The target is a protein from Methanocella, annotated as "glutaredoxin and related protein". Its sequence, which may represent one domain, is: MTDIHIYSQPTCSACNEAKEYLKSKGIPYIDHDILKDEKALEEMIHVYKVRVTPLIIIGDKKLVGFDVEELEKALAQLK

The binding site combined several loops with a helix bearing both acidic and hydrophobic side chains. The starting design was a helical minibinder of 79 residues: SPGSAAVLAAIIEIAIKAKDEAIAEGLSEEEIKAALRAELRKAKRELPSEEDAKQLQKHFEEYFDDTAKIVIKIVKKKQ

Backbone model:
């Protein structure tokens, strides 16, 4: 099963919306709170080169921000 | 609102700037906390509205210690 990762922070409403969408579909994900997990902050900046949340990683796909249509497309491609 | 893109970006940039200074200058843990406070003051002045500055301040009233811990951990790993 492809892991889904969300890089988030506490006051990010779009992060919460993405999590609620995945929960509503019964899709498991791993939440990385960048204010509690220094490895997650470093990955965001140096691996993915993104400085905004949410960052959603689905296999080899990188989604910057929460766009429900782009998320649905990425999920559909997982089969 | 807490979801403001400018506020969310400022939160990440404050942590990054304090981390970069700490690595460059060899800051102690207490000096890292001071750098975070200085970066917070600068970010509040640079935000486009007083509402955003209030939101940023309110965020750090709750999450300053969490932010300091992740920065200290990153800096210790680089030393």

All structures and binding outcomes described here were predicted by computation, and none was measured in an experiment.

In the starting model, the binder's first helix lay against target residues Q9, C12, I34, L35, M44, I45, R51 and V52. Its third helix ran past target P10, L35 and K36 to the acidic pair E38 and E42. Each candidate was made from the current lead, the best design up to that point, and compared with it. Substitutions always refer to the binder.

## Candidate 1: I74K

I74K, in the third helix, was predicted to be very harmful. The isoleucine had rested against target E38 and E42, whereas the lysine variant could not be placed reliably on the target. A positive charge might seem suited to those glutamates, but the result suggests that compact, nonpolar packing mattered more here. I74 was retained.

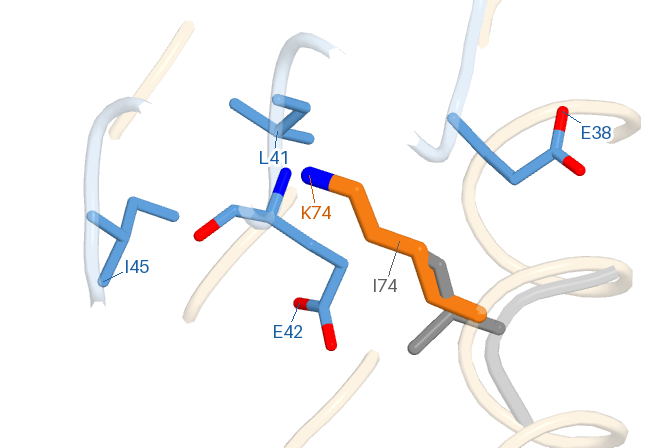
I74K is overlaid on the earlier design's pose near target E38 and E42, with the old side chain gray, the new one orange and target residues blue. Throughout, dashed lines are the polar contacts of just the one model drawn; some don't hold up in repeat predictions, and the text doesn't count them.

## Candidate 2: K77R

K77R, near the end of the third helix, was predicted to stabilize the complex. Arginine preserved the lysine's salt bridge to target E38 and also lay against E38 and K39, despite the nearby positive charge of K39. Elsewhere, binder L8 gained a backbone hydrogen bond to target Q9. The broader contact of arginine may have outweighed the repulsion, and this candidate became the current lead.

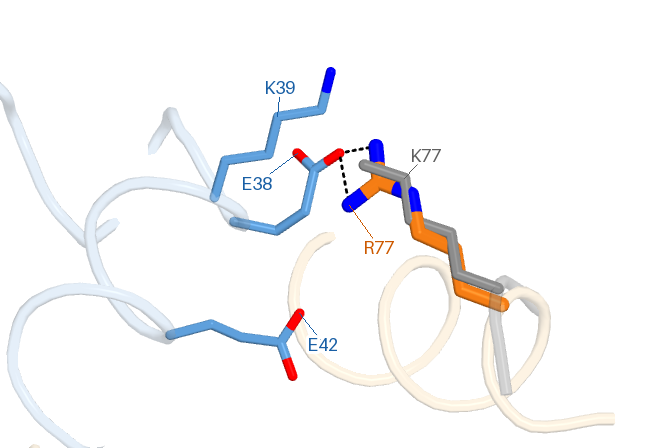
K77R is shown with target E38, K39 and E42.

## Candidate 3: E13W

In the first helix, E13W was predicted to destabilize the complex severely. The glutamate had formed a salt bridge with target R51, and with tryptophan no trustworthy binding arrangement emerged. Lost charge pairing, added bulk or both could have been responsible. The current lead stayed as it was.

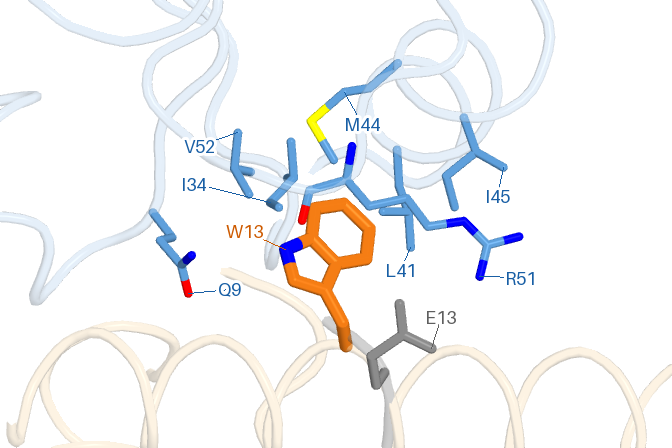
E13W is superimposed on the earlier design's pose, with target M44, I45, R51 and V52 among the residues drawn.

## Candidate 4: I11H

The prediction for I11H, also in the first helix, was strongly harmful. The isoleucine had only grazed target Q9, T11 and L35, yet histidine left the binder's placement uncertain. Such light contacts do not explain so large an effect, although a polar ring may have disturbed the binder's own packing. The substitution was dropped.

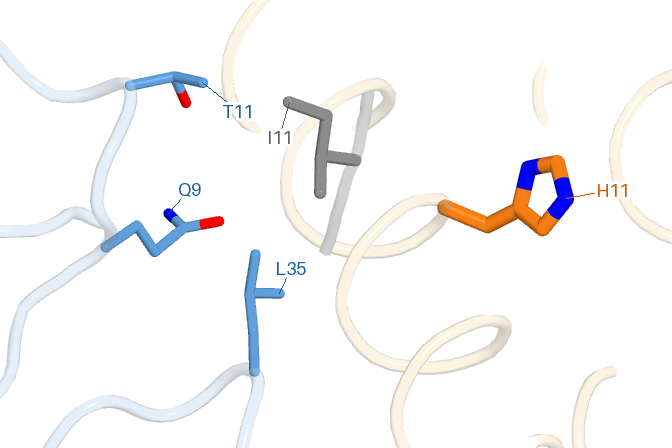
I11H appears beside target Q9, T11 and L35.

## Candidate 5: I16V

I16V was predicted to be helpful. At this first-helix position, isoleucine had touched target I45 and R51, while valine, one carbon smaller, touched only I45. Binder I12 also lost its contact with target M44. These losses offer no direct explanation for the gain, though the smaller side chain may have let the helix settle more comfortably. I16V joined K77R in the current lead.

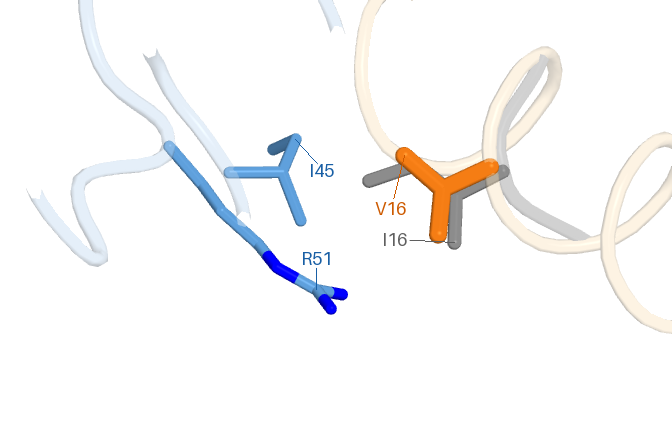
I16V is drawn with target I45 and R51.

## Candidate 6: E13M

E13M was predicted to destabilize the complex. The salt bridge to target R51 disappeared, and methionine found no lasting contact in its place. Because methionine is flexible and roughly as long as glutamate, the result points to the negative charge as the useful feature. E13 was kept.

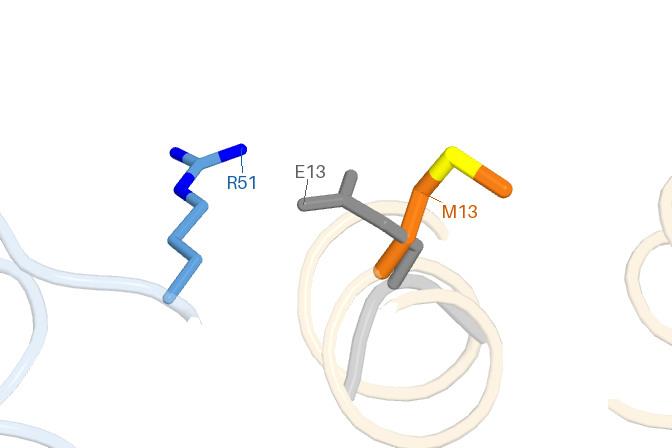
E13M is shown with target R51.

## Candidate 7: K73R

K73R, in the third helix, was predicted to be harmless but brought no clear benefit. Lysine had leaned against target E38, and arginine did the same while adding a salt bridge. Since binder R77 already paired with that glutamate, another positive partner may have had little to contribute. The current lead kept its lysine.

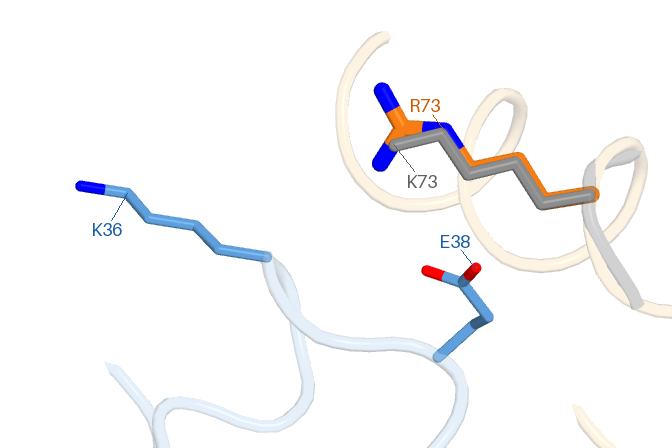
K73R appears with target K36 and E38.

## Candidate 8: I70W

A large destabilization was predicted for I70W. This third-helix isoleucine had nestled against target L35, K36, D37 and E38, where a loop leads into the acidic helix. The tryptophan variant gave no dependable model of the complex, plausibly because its broad, rigid ring could not fit against that stretch. It was not carried forward.

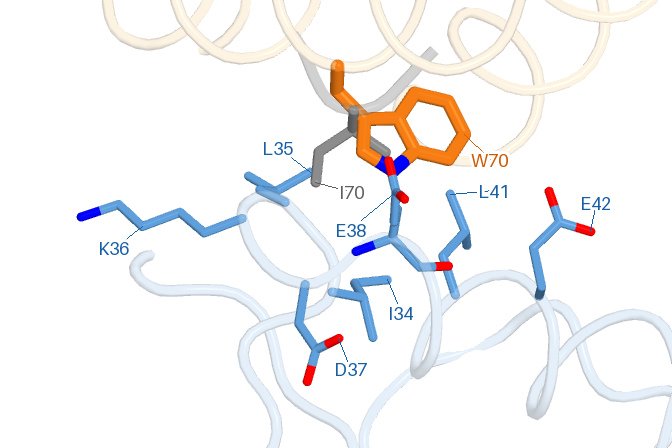
I70W is shown against target I34 through E38, along with L41 and E42.

## Candidate 9: I70R

I70R was predicted to be very harmful. In place of the isoleucine's fit against target L35 through E38, there was no well-defined binding geometry. Target D37 and E38 offered opposite charges, but these apparently could not compensate for losing a compact hydrophobic side chain, much as at binder position 74. I70 remained.

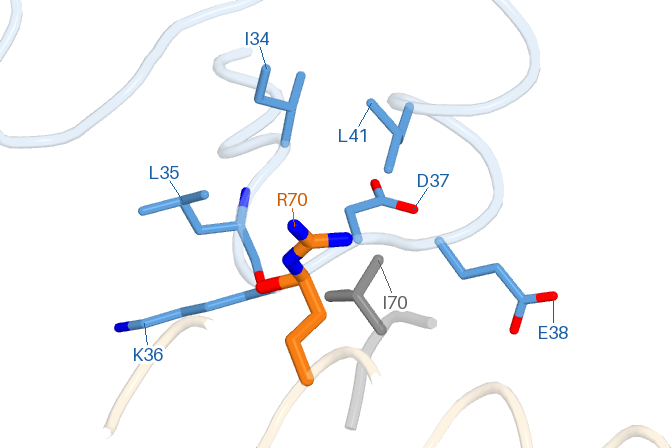
I70R is drawn near target L35, K36, D37 and E38.

## Candidate 10: L8N

L8N, in the first helix, was predicted to stabilize the complex greatly. Leucine had lain against target Q9 and C12. Asparagine maintained the C12 contact and showed a backbone hydrogen bond to Q9. Around it, binder S4 gained a hydrogen bond to target S13, binder A9 met target V52, and binder I11 settled against target Q9.

Changes spread along the helix suggest that replacing leucine let it sit better against the target loops. The backbone bond is unlikely to be the whole explanation, since it had also appeared with leucine in candidate 2. The current lead now carried L8N+I16V+K77R.

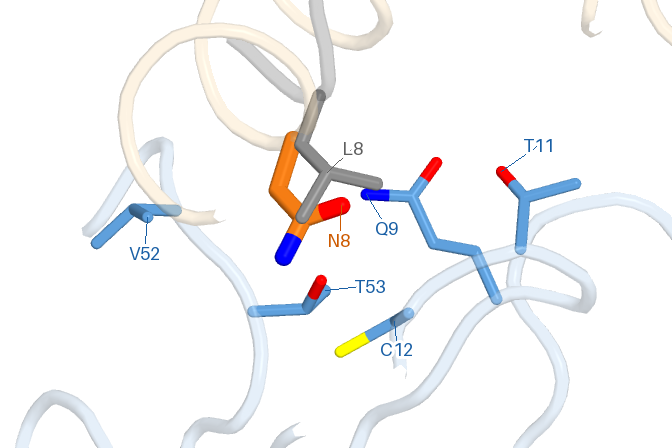
L8N is shown among target Q9, T11, C12, V52 and T53.

## Candidate 11: K78R

At the end of the third helix, K78R was predicted to be neutral. Arginine retained the lysine's salt bridge with target E42 and added a hydrogen bond to target H46. Either positive side chain seemed sufficient, perhaps because an extra bond near a chain end gains little in competition with water. The substitution was not adopted.

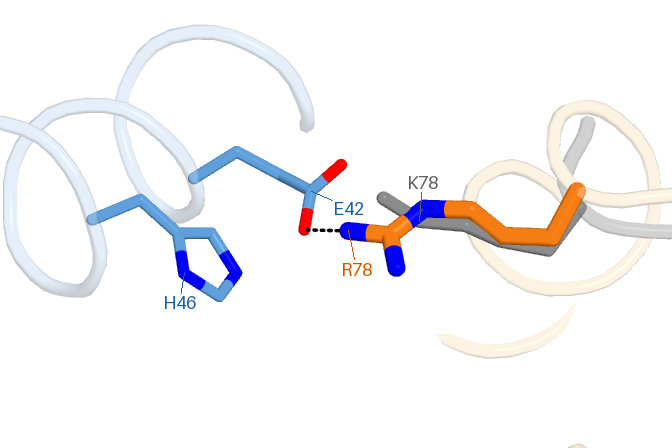
K78R appears alongside target E42 and H46.

## Candidate 12: H59A

H59A was predicted to be harmless, leaving the design about level with the current lead. The third-helix histidine had touched target T11 and hydrogen-bonded to it, whereas alanine scarcely reached it. Binder N8 picked up a hydrogen bond to T11 and contact with target Q9, and binder I11 shifted from Q9 to target L35. Binder S4 and A9 lost their contacts with target S13 and V52. The rearrangement may have compensated for the missing ring, but H59 stayed in the current lead.

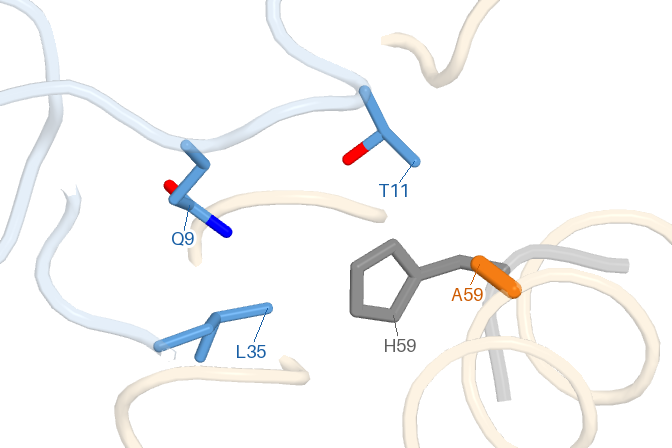
H59A is drawn with target Q9, T11 and L35.

## Candidate 13: I12Y

I12Y was predicted to destabilize the complex sharply. From the middle of the first helix, isoleucine had fitted against target I34, R51 and V52. With tyrosine, the binder had no reliable position on the target. A long aromatic side chain with a polar tip was probably a poor match for this largely nonpolar patch, and the candidate was set aside.

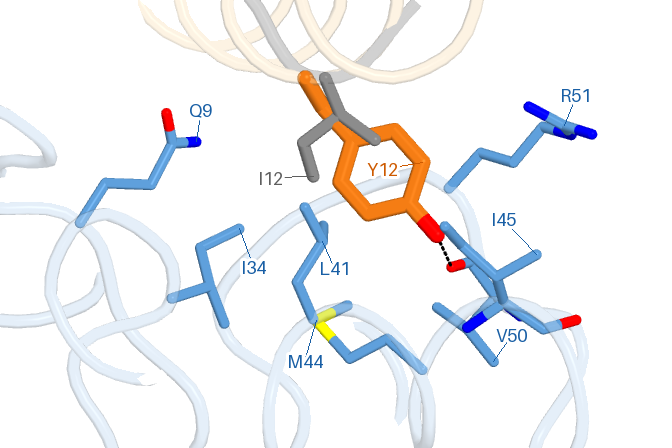
I12Y is shown with target residues including I34, L41, M44 and R51.

## Candidate 14: I12S

For I12S, the predicted effect was very harmful. Serine is small and polar, offering little to replace the isoleucine's contact with target I34, R51 and V52, and no convincing complex was obtained. Together with the tyrosine result, this suggests that the position needed both hydrophobic character and a suitable size. I12 was retained.

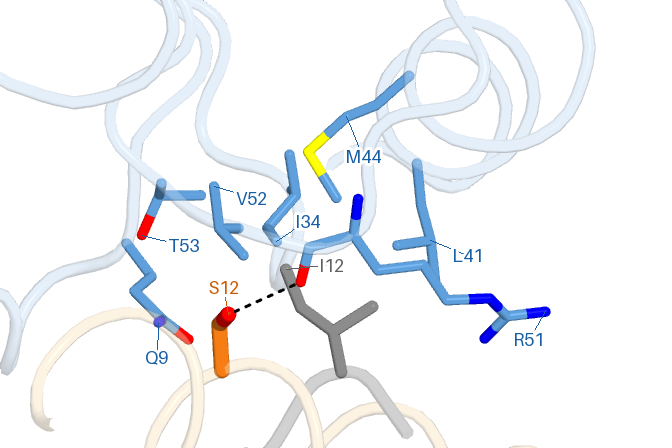
I12S appears near target I34, M44, R51 and V52.

## Candidate 15: N8Q

N8Q was predicted to leave stability essentially unchanged. Glutamine preserved the backbone hydrogen bond to target Q9 and the contact with C12. It also pressed against Q9 and added hydrogen bonds to target Q9 and T11, including the T11 backbone, while binder S4 lost its bond to target S13. The richer network gave no net advantage, possibly because polar groups must shed water to form it. The current lead kept N8.

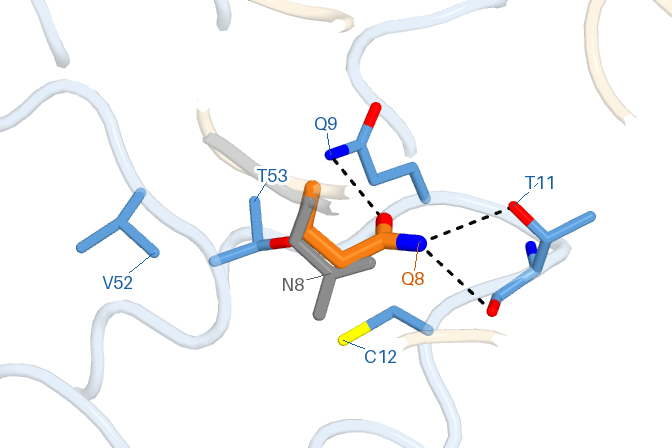
N8Q is drawn among target Q9, T11, C12, V52 and T53.

## Candidate 16: N8D

The prediction for N8D was neutral. Aspartate, nearly the same shape as asparagine, reproduced its backbone hydrogen bond to target Q9 and its contact with C12. Target S13 exchanged its bond with binder S4 for a backbone hydrogen bond with binder G3, and binder A9 lost touch with target V52. A negative charge thus seemed tolerable here, but it was not carried forward.

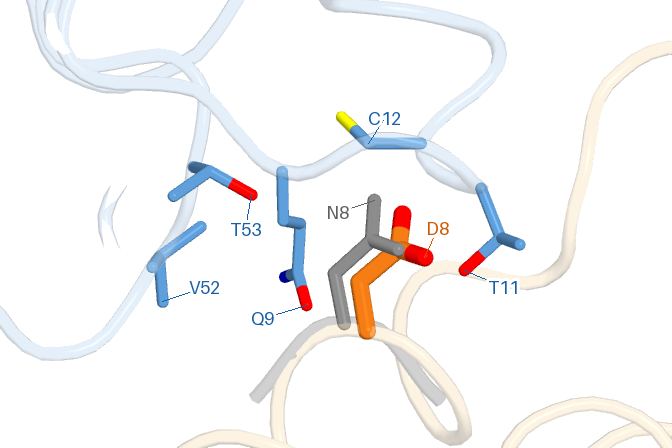
N8D is shown beside target Q9, T11, C12, V52 and T53.

## Candidate 17: E13W

E13W, now made in the L8N+I16V+K77R background, was predicted to be strongly harmful. This time the complex could be modelled, with tryptophan lying against target R51 in place of the salt bridge. Binder N8 gained contact with target Q9 and hydrogen bonds to T11, while binder S4, A9 and I11 lost their respective contacts with target S13, V52 and Q9. As with methionine, an uncharged side chain appeared unable to stand in for glutamate, so E13 remained.

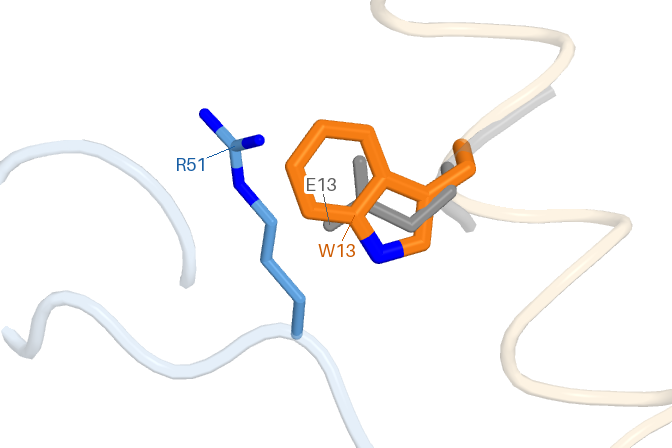
E13W is drawn next to target R51.

## Candidate 18: N8M

N8M was predicted to be harmless, with no clear gain over the current lead. Methionine kept the backbone hydrogen bond to target Q9 and rested against target Q9, T11 and C12. Binder S4 lost its bond to target S13, and binder H59 lost its packing against T11. Since nonpolar methionine did about as well as asparagine, glutamine and aspartate, polarity alone cannot explain the advantage over leucine. Leucine's bulky, forked tip may simply have fitted poorly. N8 stayed.

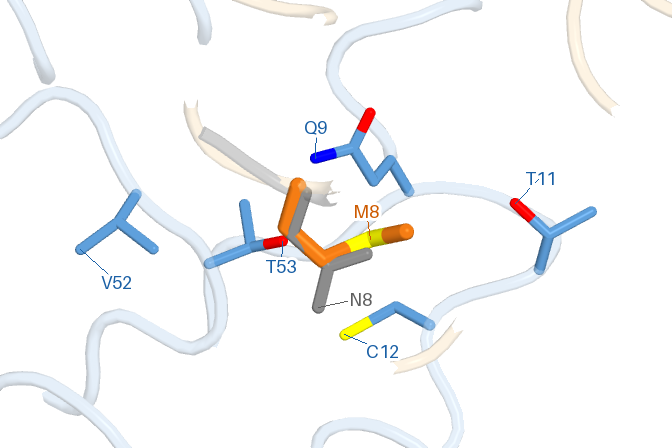
N8M appears among target Q9, T11, C12, V52 and T53.

## Candidate 19: I70E

I70E was predicted to destabilize the complex greatly. Glutamate still touched target L35 and E38, reached L41 and hydrogen-bonded to the E38 backbone, but gave up the isoleucine's contacts with K36 and D37. In the first helix, binder N8 and I12 gained contact with target Q9, and N8 bonded to target T11, while binder S4, A9 and I11 lost contacts.

Repulsion from target D37 and E38 may have contributed. However, tryptophan and arginine had also fared badly, so the loss of isoleucine's compact hydrophobic shape is the likelier common cause. The substitution was rejected.

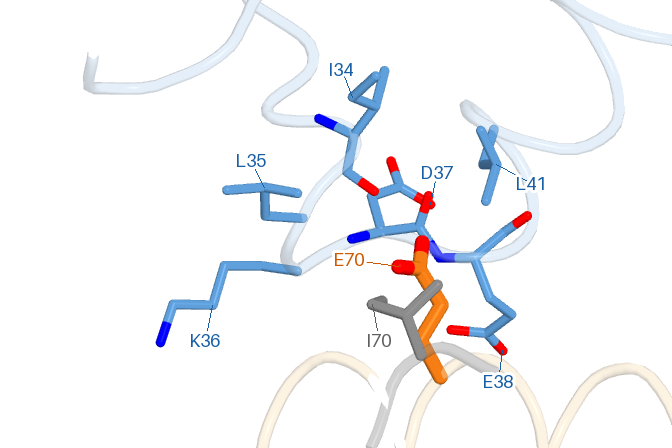
I70E is shown with target L35, K36, D37, E38 and L41.

## The final design and the target's preferences

The best design overall was candidate 10, carrying L8N+I16V+K77R, and its complex was predicted to be much more stable than that of the starting design. Its sequence was: SPGSAAVNAAIIEIAVKAKDEAIAEGLSEEEIKAALRAELRKAKRELPSEEDAKQLQKHFEEYFDDTAKIVIKIVKRKQ

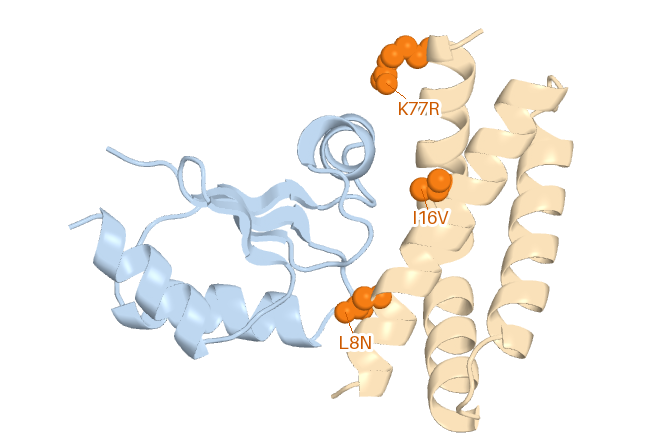
The whole final complex is shown with the target pale blue, the binder pale orange and the side chains that differ from the start as orange spheres.

The final interface was modelled with confidence. On the binder's first helix, the predictions favored a medium-sized hydrophobic residue, I12, against target I34, R51 and V52, with a negative charge, E13, paired to R51. They preferred isoleucine to histidine at position 11, and valine to isoleucine at position 16, facing target I45. At position 8, beside target Q9 and C12, asparagine was much better than leucine, and glutamine, aspartate and methionine served about equally well.

On the third helix, the predictions favored compact hydrophobic side chains at positions 70 and 74, even beside the target's acidic residues. Positive charge suited positions 73, 77 and 78, around target E38 and E42, with arginine preferred to lysine only at 77, where it paired with both glutamates in the final model. Binder H59 appeared dispensable. Binder Y63 covered target P10, T11 and L35, but was never varied, so its importance was untested.

The predictions argued against placing large aromatic residues at binder positions 12, 13 or 70, shrinking I12 to serine, removing the charge of E13, or introducing charge at 70 or 74. Overall, they favored closely fitting hydrophobic side chains flanked by complementary charges, and extra hydrogen bonds or salt bridges did not by themselves ensure a better design.